The starting design is a 63-residue minibinder, an N-terminal loop followed by two helices, and it has no well-defined position on its target, the cysteine protease YraA. All structures and binding outcomes here are computed, and none has been measured.

Target sequence: MAAKILLVTGDAAESLEVLYPYQRLREEGYEVQIAAPSRKTLRLVVHDFEEGFDTYTEKPGYTLPADLAFSEVDPGQYAALVIPGGRAPEYLRNDPELRKICKAFFDADKPVAQICHGPLLTAAVGGLSGRRVTAYPALEPDMQAAGAEYQDAEVVVDGTLISSRAWPDHPAWMREFLAVLRVKAPVV

Starting binder sequence: GPVPYSGSLIFQIKSPRLRREYRRELKEVMKEINRKYHGNAMSEQKMRDFMKEEAKVYRKYLQ

Predicted structure:
């Protein structure tokens, strides 16, 4: 039976941070299911640089159907969790069903891959106390407030918790996540 | 358009004067990054440099 991976996201998630792990993990033989607050076509974004702005901008990105709503998720059916960034984690972290899902993966010590602003969710559920992590660099104070040791690196592996900063770090992020998956949740 | 990102950092700087100084310094970082890298905002090196320089700026205001 193919191991299933849950990807939790929503509107305004970063397109690359959703689609890269989605395709990369399926390339390795995993089934990846996308959960969101409701069954709908998600409207992702692209975070980009444009002249004249003091920070990066947000443009409309791809659309992507959600496979199921958070209320339909049974965490016991999944071997691992992926938490993309973008703006979605800002509001997703307050979703009570998603918080229960996220906590279940930590309680079971299942692999969790998080990137960019995704750690706002894992911070909210209390999963980062005493953990080594990275995140989008502007979140260092948020990581510290959650009791984590923040490290500025393209990937940080703390047992079954794999963190990266932003889409340029994708190769290292999935390399290390897959290394953990090959031990904890092999394809067959 | 521009997204004031992770408003937590901006909101966590409690002094309005220090928030204005932070925004000004971040603006200078972006000017330098744009001068160093022409055009394409999706450049990996541009994003890496921005993340590194942004972190230096906000750490000055977290103490």

The first design is G1D/L9V/R48K, with two replacements in the binder's opening loop and one in helix 2. The old residues have no reliable contacts. Relative to the start, predicted affinity decreases. The binder's position remains uncertain, so contacts cannot explain the drop, and the start stays the current lead.

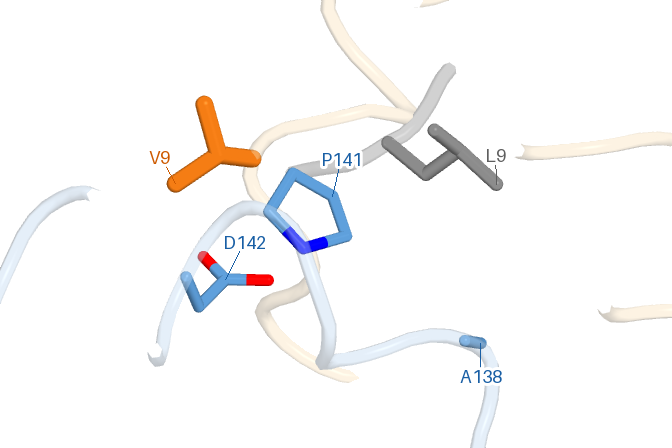
L9V with target A138, P141 and D142; close-ups show the old side chain in gray, the new one in orange and target residues in blue. These views use one predicted model apiece and draw its polar contacts as dashes; the text counts only contacts that most of the models share.

P2R/N34H/M42S alters the opening loop, helix 1 and the loop between the helices, again at positions without established contacts. For modelled binding, the combination is beneficial. The binder now settles into a defined position, with H34 against target E51, R2 just grazing target E58 and S42 making no lasting contact. No single replacement can take the credit, and all three enter the current lead.

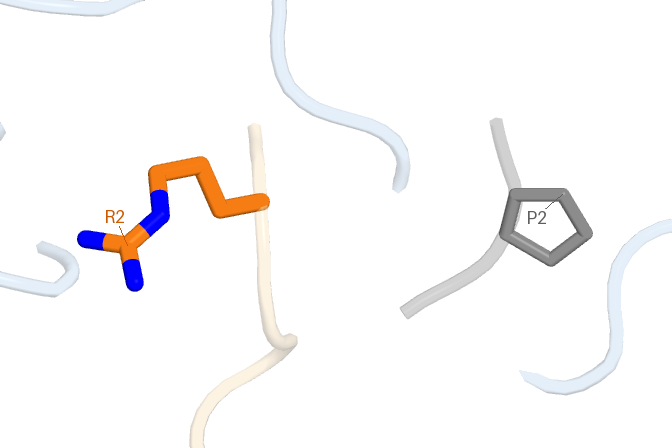
P2R, with no target residue near enough to draw.

M51F replaces a helix 2 methionine that nestles among target Y136, P137, R165 and A166. The binder is now predicted to bind less readily, and its placement becomes uncertain. A rigid ring probably fits this spot less well than a flexible chain. M51 stays.

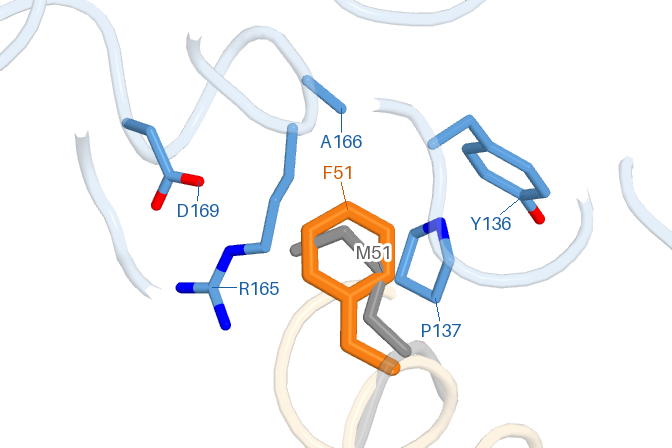
M51F with target Y136, P137, R165, A166 and D169.

E44K/R48M/R59H changes three charged residues of helix 2. Binder E44 rests on target W167 and P168, and binder R59 forms salt bridges with target E140 and D152. Binder R48, though near the like-charged target R165, pairs with target D169 and lies against target P168, hydrogen bonding to its backbone. Here the replacements sharply lower computed binding. No dependable arrangement remains, plausibly because the charge pairs are disrupted, though the individual effects cannot be separated. The current lead is unchanged.

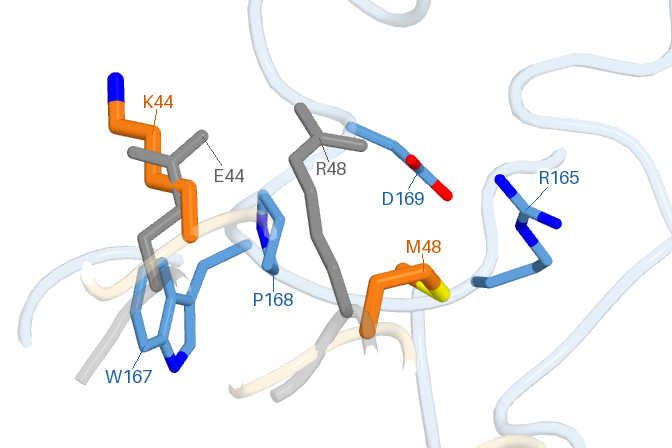
R48M and E44K with target R165, W167, P168 and D169.

H38G removes a side chain in the connecting loop that has no persistent target contact. Predicted affinity increases, and G38 joins the current lead. The glycine makes no lasting contact either, but the interface shifts. Binder S6 gains packing with target Y56 and a hydrogen bond from its backbone to target H117, while the backbones of binder S8 and target A138 bond. Binder K46 loses its salt bridge to target D48 and its hydrogen bond to the target F49 backbone, and binder M47 leaves target A166. Glycine's backbone freedom may let the binder seat itself better.

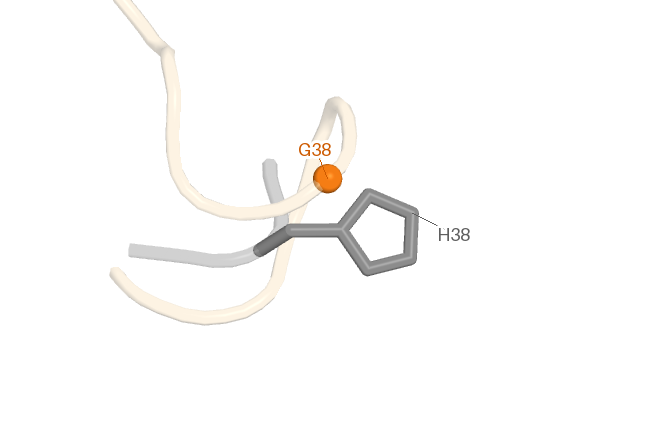
H38G, with no target residue in drawing range.

S43A removes the hydroxyl of a helix 2 serine that hydrogen bonds to target D48 and touches target W167. The replacement is detrimental to predicted binding. Alanine keeps the tryptophan contact but loses the hydrogen bond, a likely cause. Elsewhere, binder S8 lets go of target A138 and P141, while binder Y5, A55 and Y58 gain packing with target Y56, P137 and P141, respectively. S43 is retained.

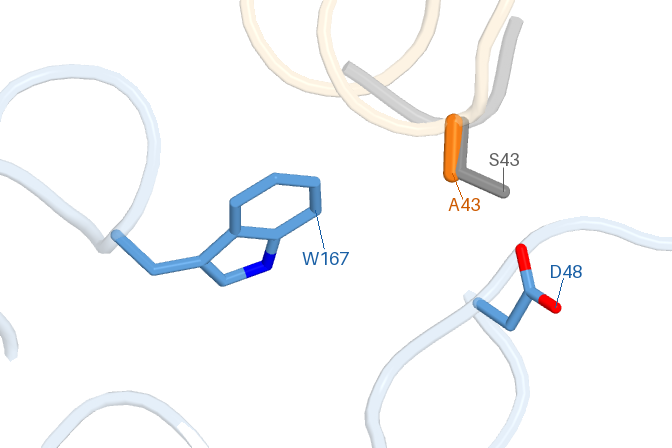
S43A with target D48 and W167.

Y58M exchanges a helix 2 tyrosine that leans on target A138. The binder is now expected to bind much more readily, and this design becomes the current lead. M58 touches the same alanine, while binder S6 loses target Y56 and binder S8 loses target A138 and P141. A slimmer, flexible side chain may suit this small nonpolar patch, but the contacts do not explain so large a gain.

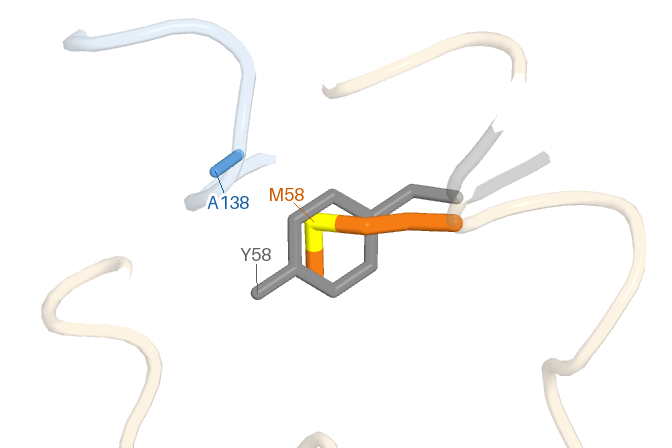
Y58M with target A138.

In I10R/R23Y/E44A, the old loop residue I10 sits against target P141 and D142, R23 in helix 1 has no steady partner, and binder E44 lies on target W167 and P168. Here modelled binding falls steeply. Binder R10 touches target A145 instead, Y23 stays unengaged, and A44 keeps the glutamate's partners. Binder R48 no longer neighbors target R165 or pairs with target D169, while binder M30 and M58 pick up target D54 and P141, respectively. Losing the isoleucine's packing and the salt bridge may both matter. The design is dropped.

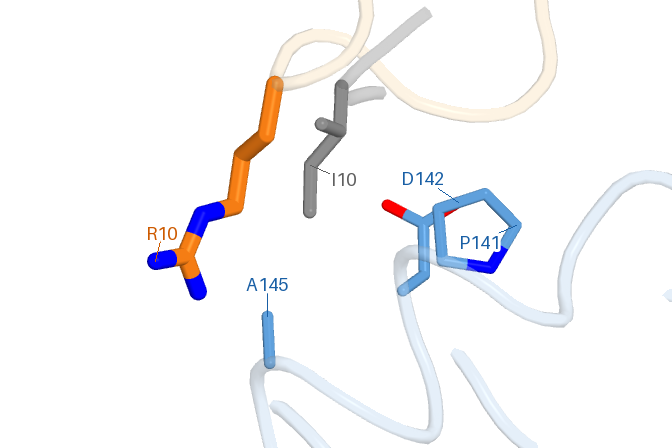
I10R with target P141, D142 and A145.

L9E replaces a loop leucine that fits against target R93 and L120 and bonds through its backbone to target D142. Predicted affinity decreases greatly, and the binder loses its defined position. The site seems to need nonpolar bulk, which a carboxylate cannot supply even with an arginine nearby. L9 stays.

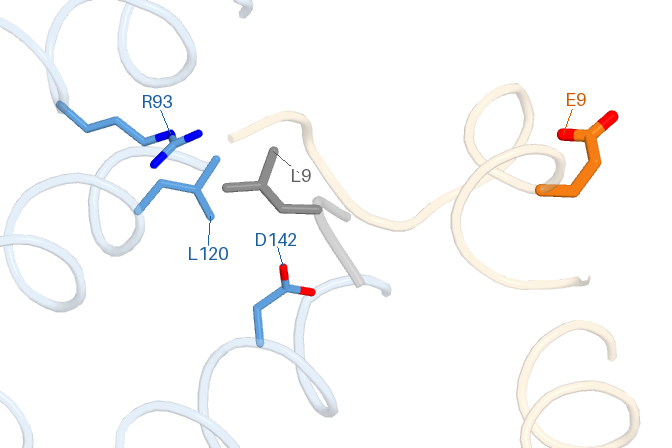
L9E with target R93, L120 and D142.

S8W/I10Q/M51W involves both the opening loop and helix 2. Binder S8 hydrogen bonds to target D142, binder I10 touches target P141 and D142, and binder M51 meets target Y136, P137 and R165. For computed binding, the set is strongly detrimental, and no reliable placement survives. Crowding at position 51 would agree with M51F, although the loop replacements may contribute too. None is kept.

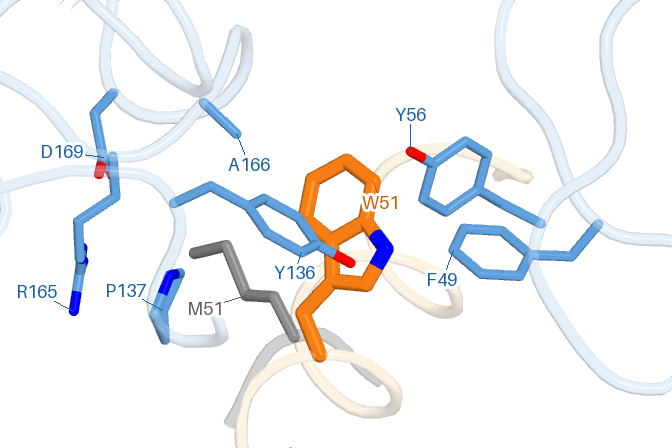
M51W with target F49, Y56, Y136, P137, R165, A166 and D169.

S43P changes the serine that bonds to target D48 and rests on target W167. The binder is predicted to bind less readily, so S43 remains. Proline still touches the tryptophan, but the hydrogen bond is gone, as is the salt bridge from binder R59 to target E140. Alanine and proline both lack the hydroxyl, which suggests that it matters.

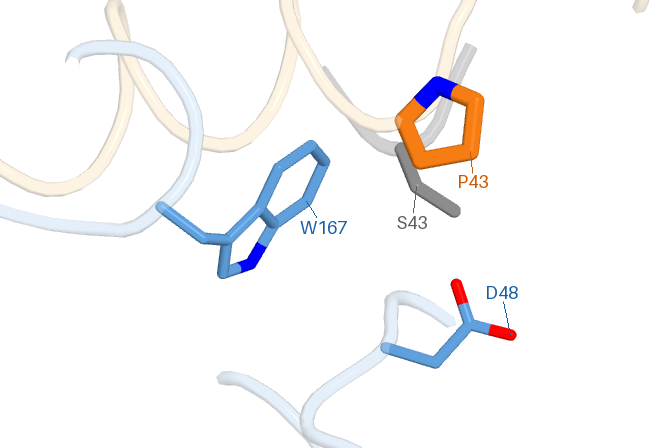
S43P with target D48 and W167.

K31R swaps one positive side chain for another at a helix 1 position with no regular target contact. Here the replacement keeps modelled binding about steady. Arginine finds no partner either, which probably accounts for the indifference. The current lead keeps K31.

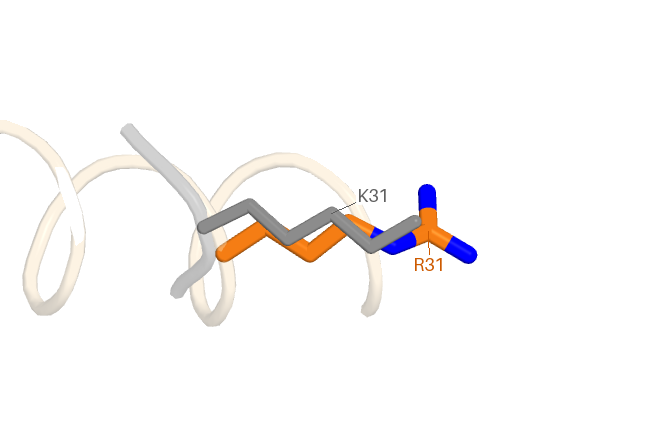
K31R, with no target residue close enough to show.

H34Y replaces the helix 1 histidine lying against target E51. Predicted affinity is roughly maintained. The tyrosine touches target E50 and E51 and hydrogen bonds to their backbones, and binder K27 reaches target D54. These added contacts bring no clear benefit, perhaps because water serves those polar groups equally well. H34 stays.

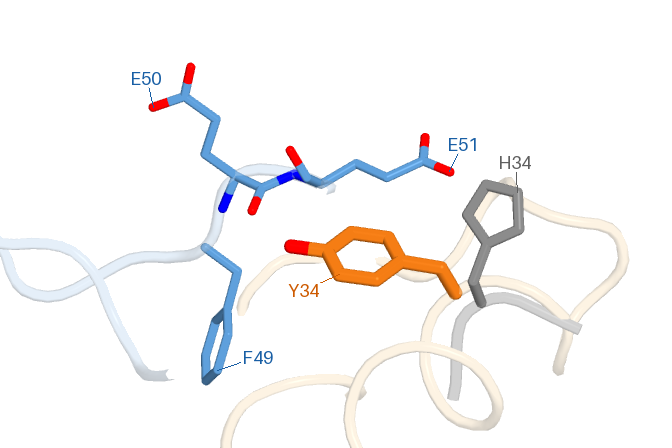
H34Y with target F49, E50 and E51.

M30E/K46Y/R48V changes two binder residues that touch target F49, M30 and K46, along with the arginine that engages target P168 and D169. The combination is highly detrimental to predicted binding and leaves the binder without a settled position. Valine cannot form the salt bridge, and a charge beside the phenylalanine ring may be costly, but neither effect is isolated. The design is set aside.

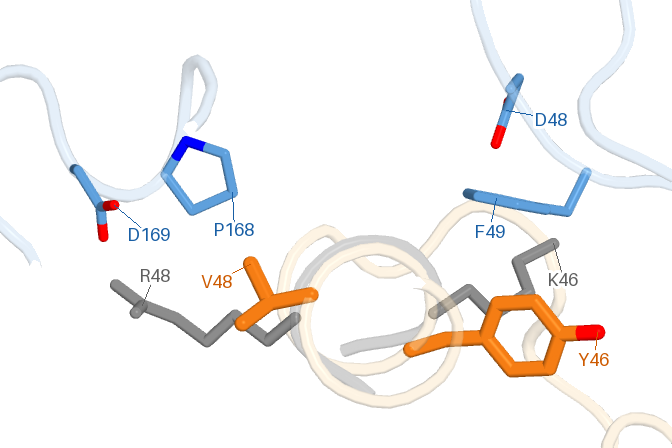
R48V and K46Y with target D48, F49, P168 and D169.

P4Q/M30Y/F50L alters residues facing one target loop. Binder P4 lies on target D54 and T55, binder M30 on target F49, and binder F50 on target F49 and T55. The binder is now expected to bind far less readily. Q4 only brushes target T55 and Y56. Y30 keeps target F49 and adds target D54, bonding to its backbone, and L50 meets target F49 and Y56. Binder L9 loses target R93 and binder M47 loses target F49, despite gains elsewhere at target P141 and E154. The original packing may simply fit more closely, and the current lead stands.

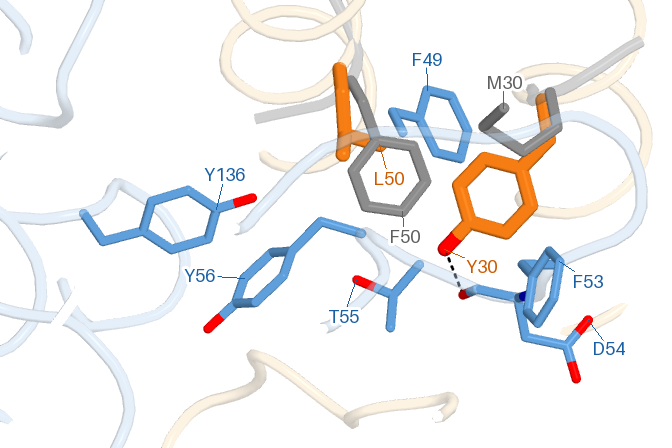
M30Y and F50L with target F49, F53, D54, T55, Y56 and Y136.

E54V replaces the helix 2 glutamate that hydrogen bonds to target Y136. Here the replacement greatly lowers computed binding, and the binder can no longer be placed with confidence. Valine's side chain cannot accept that bond, and its branching may also strain the helix. E54 is kept.

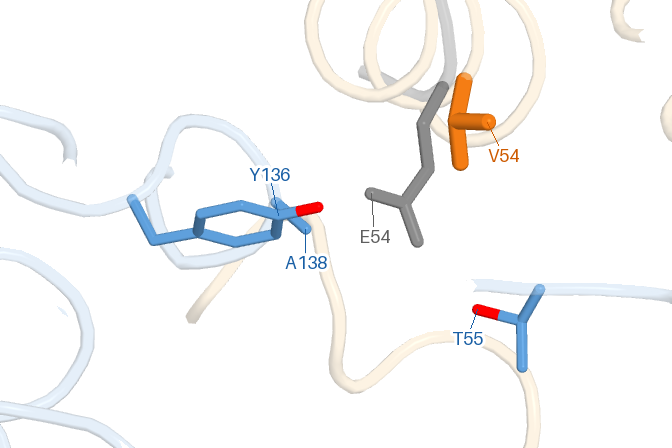
E54V with target T55, Y136 and A138.

E54S puts a small polar residue in place of the same partner of target Y136. Against the current lead, predicted affinity decreases sharply, again without a defined position, and E54 stays. Serine is probably too short to reach the tyrosine. Together, the two replacements suggest a need for both glutamate's length and its hydrogen bond acceptor.

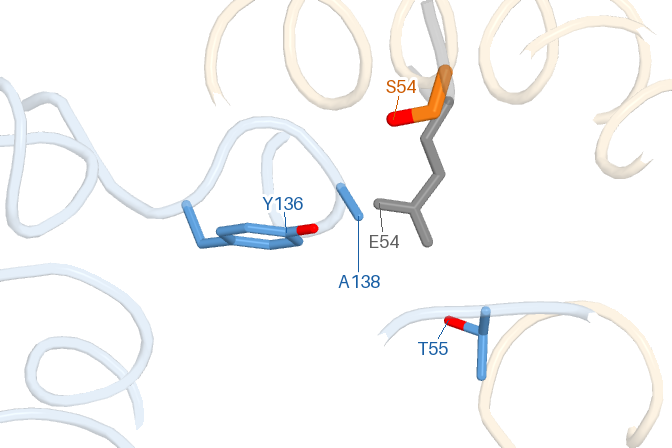
E54S with target T55, Y136 and A138.

The best design overall is P2R/N34H/H38G/M42S/Y58M. It has a confidently modelled interface and is predicted to bind far better than the start.

Final binder sequence: GRVPYSGSLIFQIKSPRLRREYRRELKEVMKEIHRKYGGNASSEQKMRDFMKEEAKVMRKYLQ

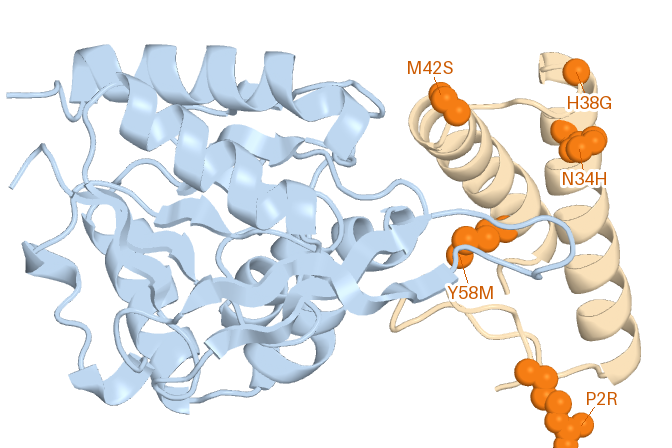
The final complex, with the target in pale blue, the binder in pale orange and side chains that differ from the start as orange spheres.

The predictions favor a binder that holds YraA mainly through its opening loop and helix 2. In the loop, they favor nonpolar L9 against target R93 and L120. Binder Y5 also bonds to target R87 and E90, and binder S8 and I10 cover the target P141 and D142 patch, though these three are not tested singly. In helix 2, they favor a hydroxyl at 43 for target D48, flexible methionines at 51 and 58 along target Y136 to A138, and glutamate at 54 for target Y136. Combined replacements give weaker support to binder arginines 48 and 59, opposite target D169 and E140, and to nonpolar binder M30 and F50 around target F49. Away from the interface, glycine is preferred over histidine at 38, while arginine at 31 makes little difference. The replacements to avoid are a negative charge at 9, aromatic rings at 51 or 58, and those that give up the hydrogen bonds at 43 and 54.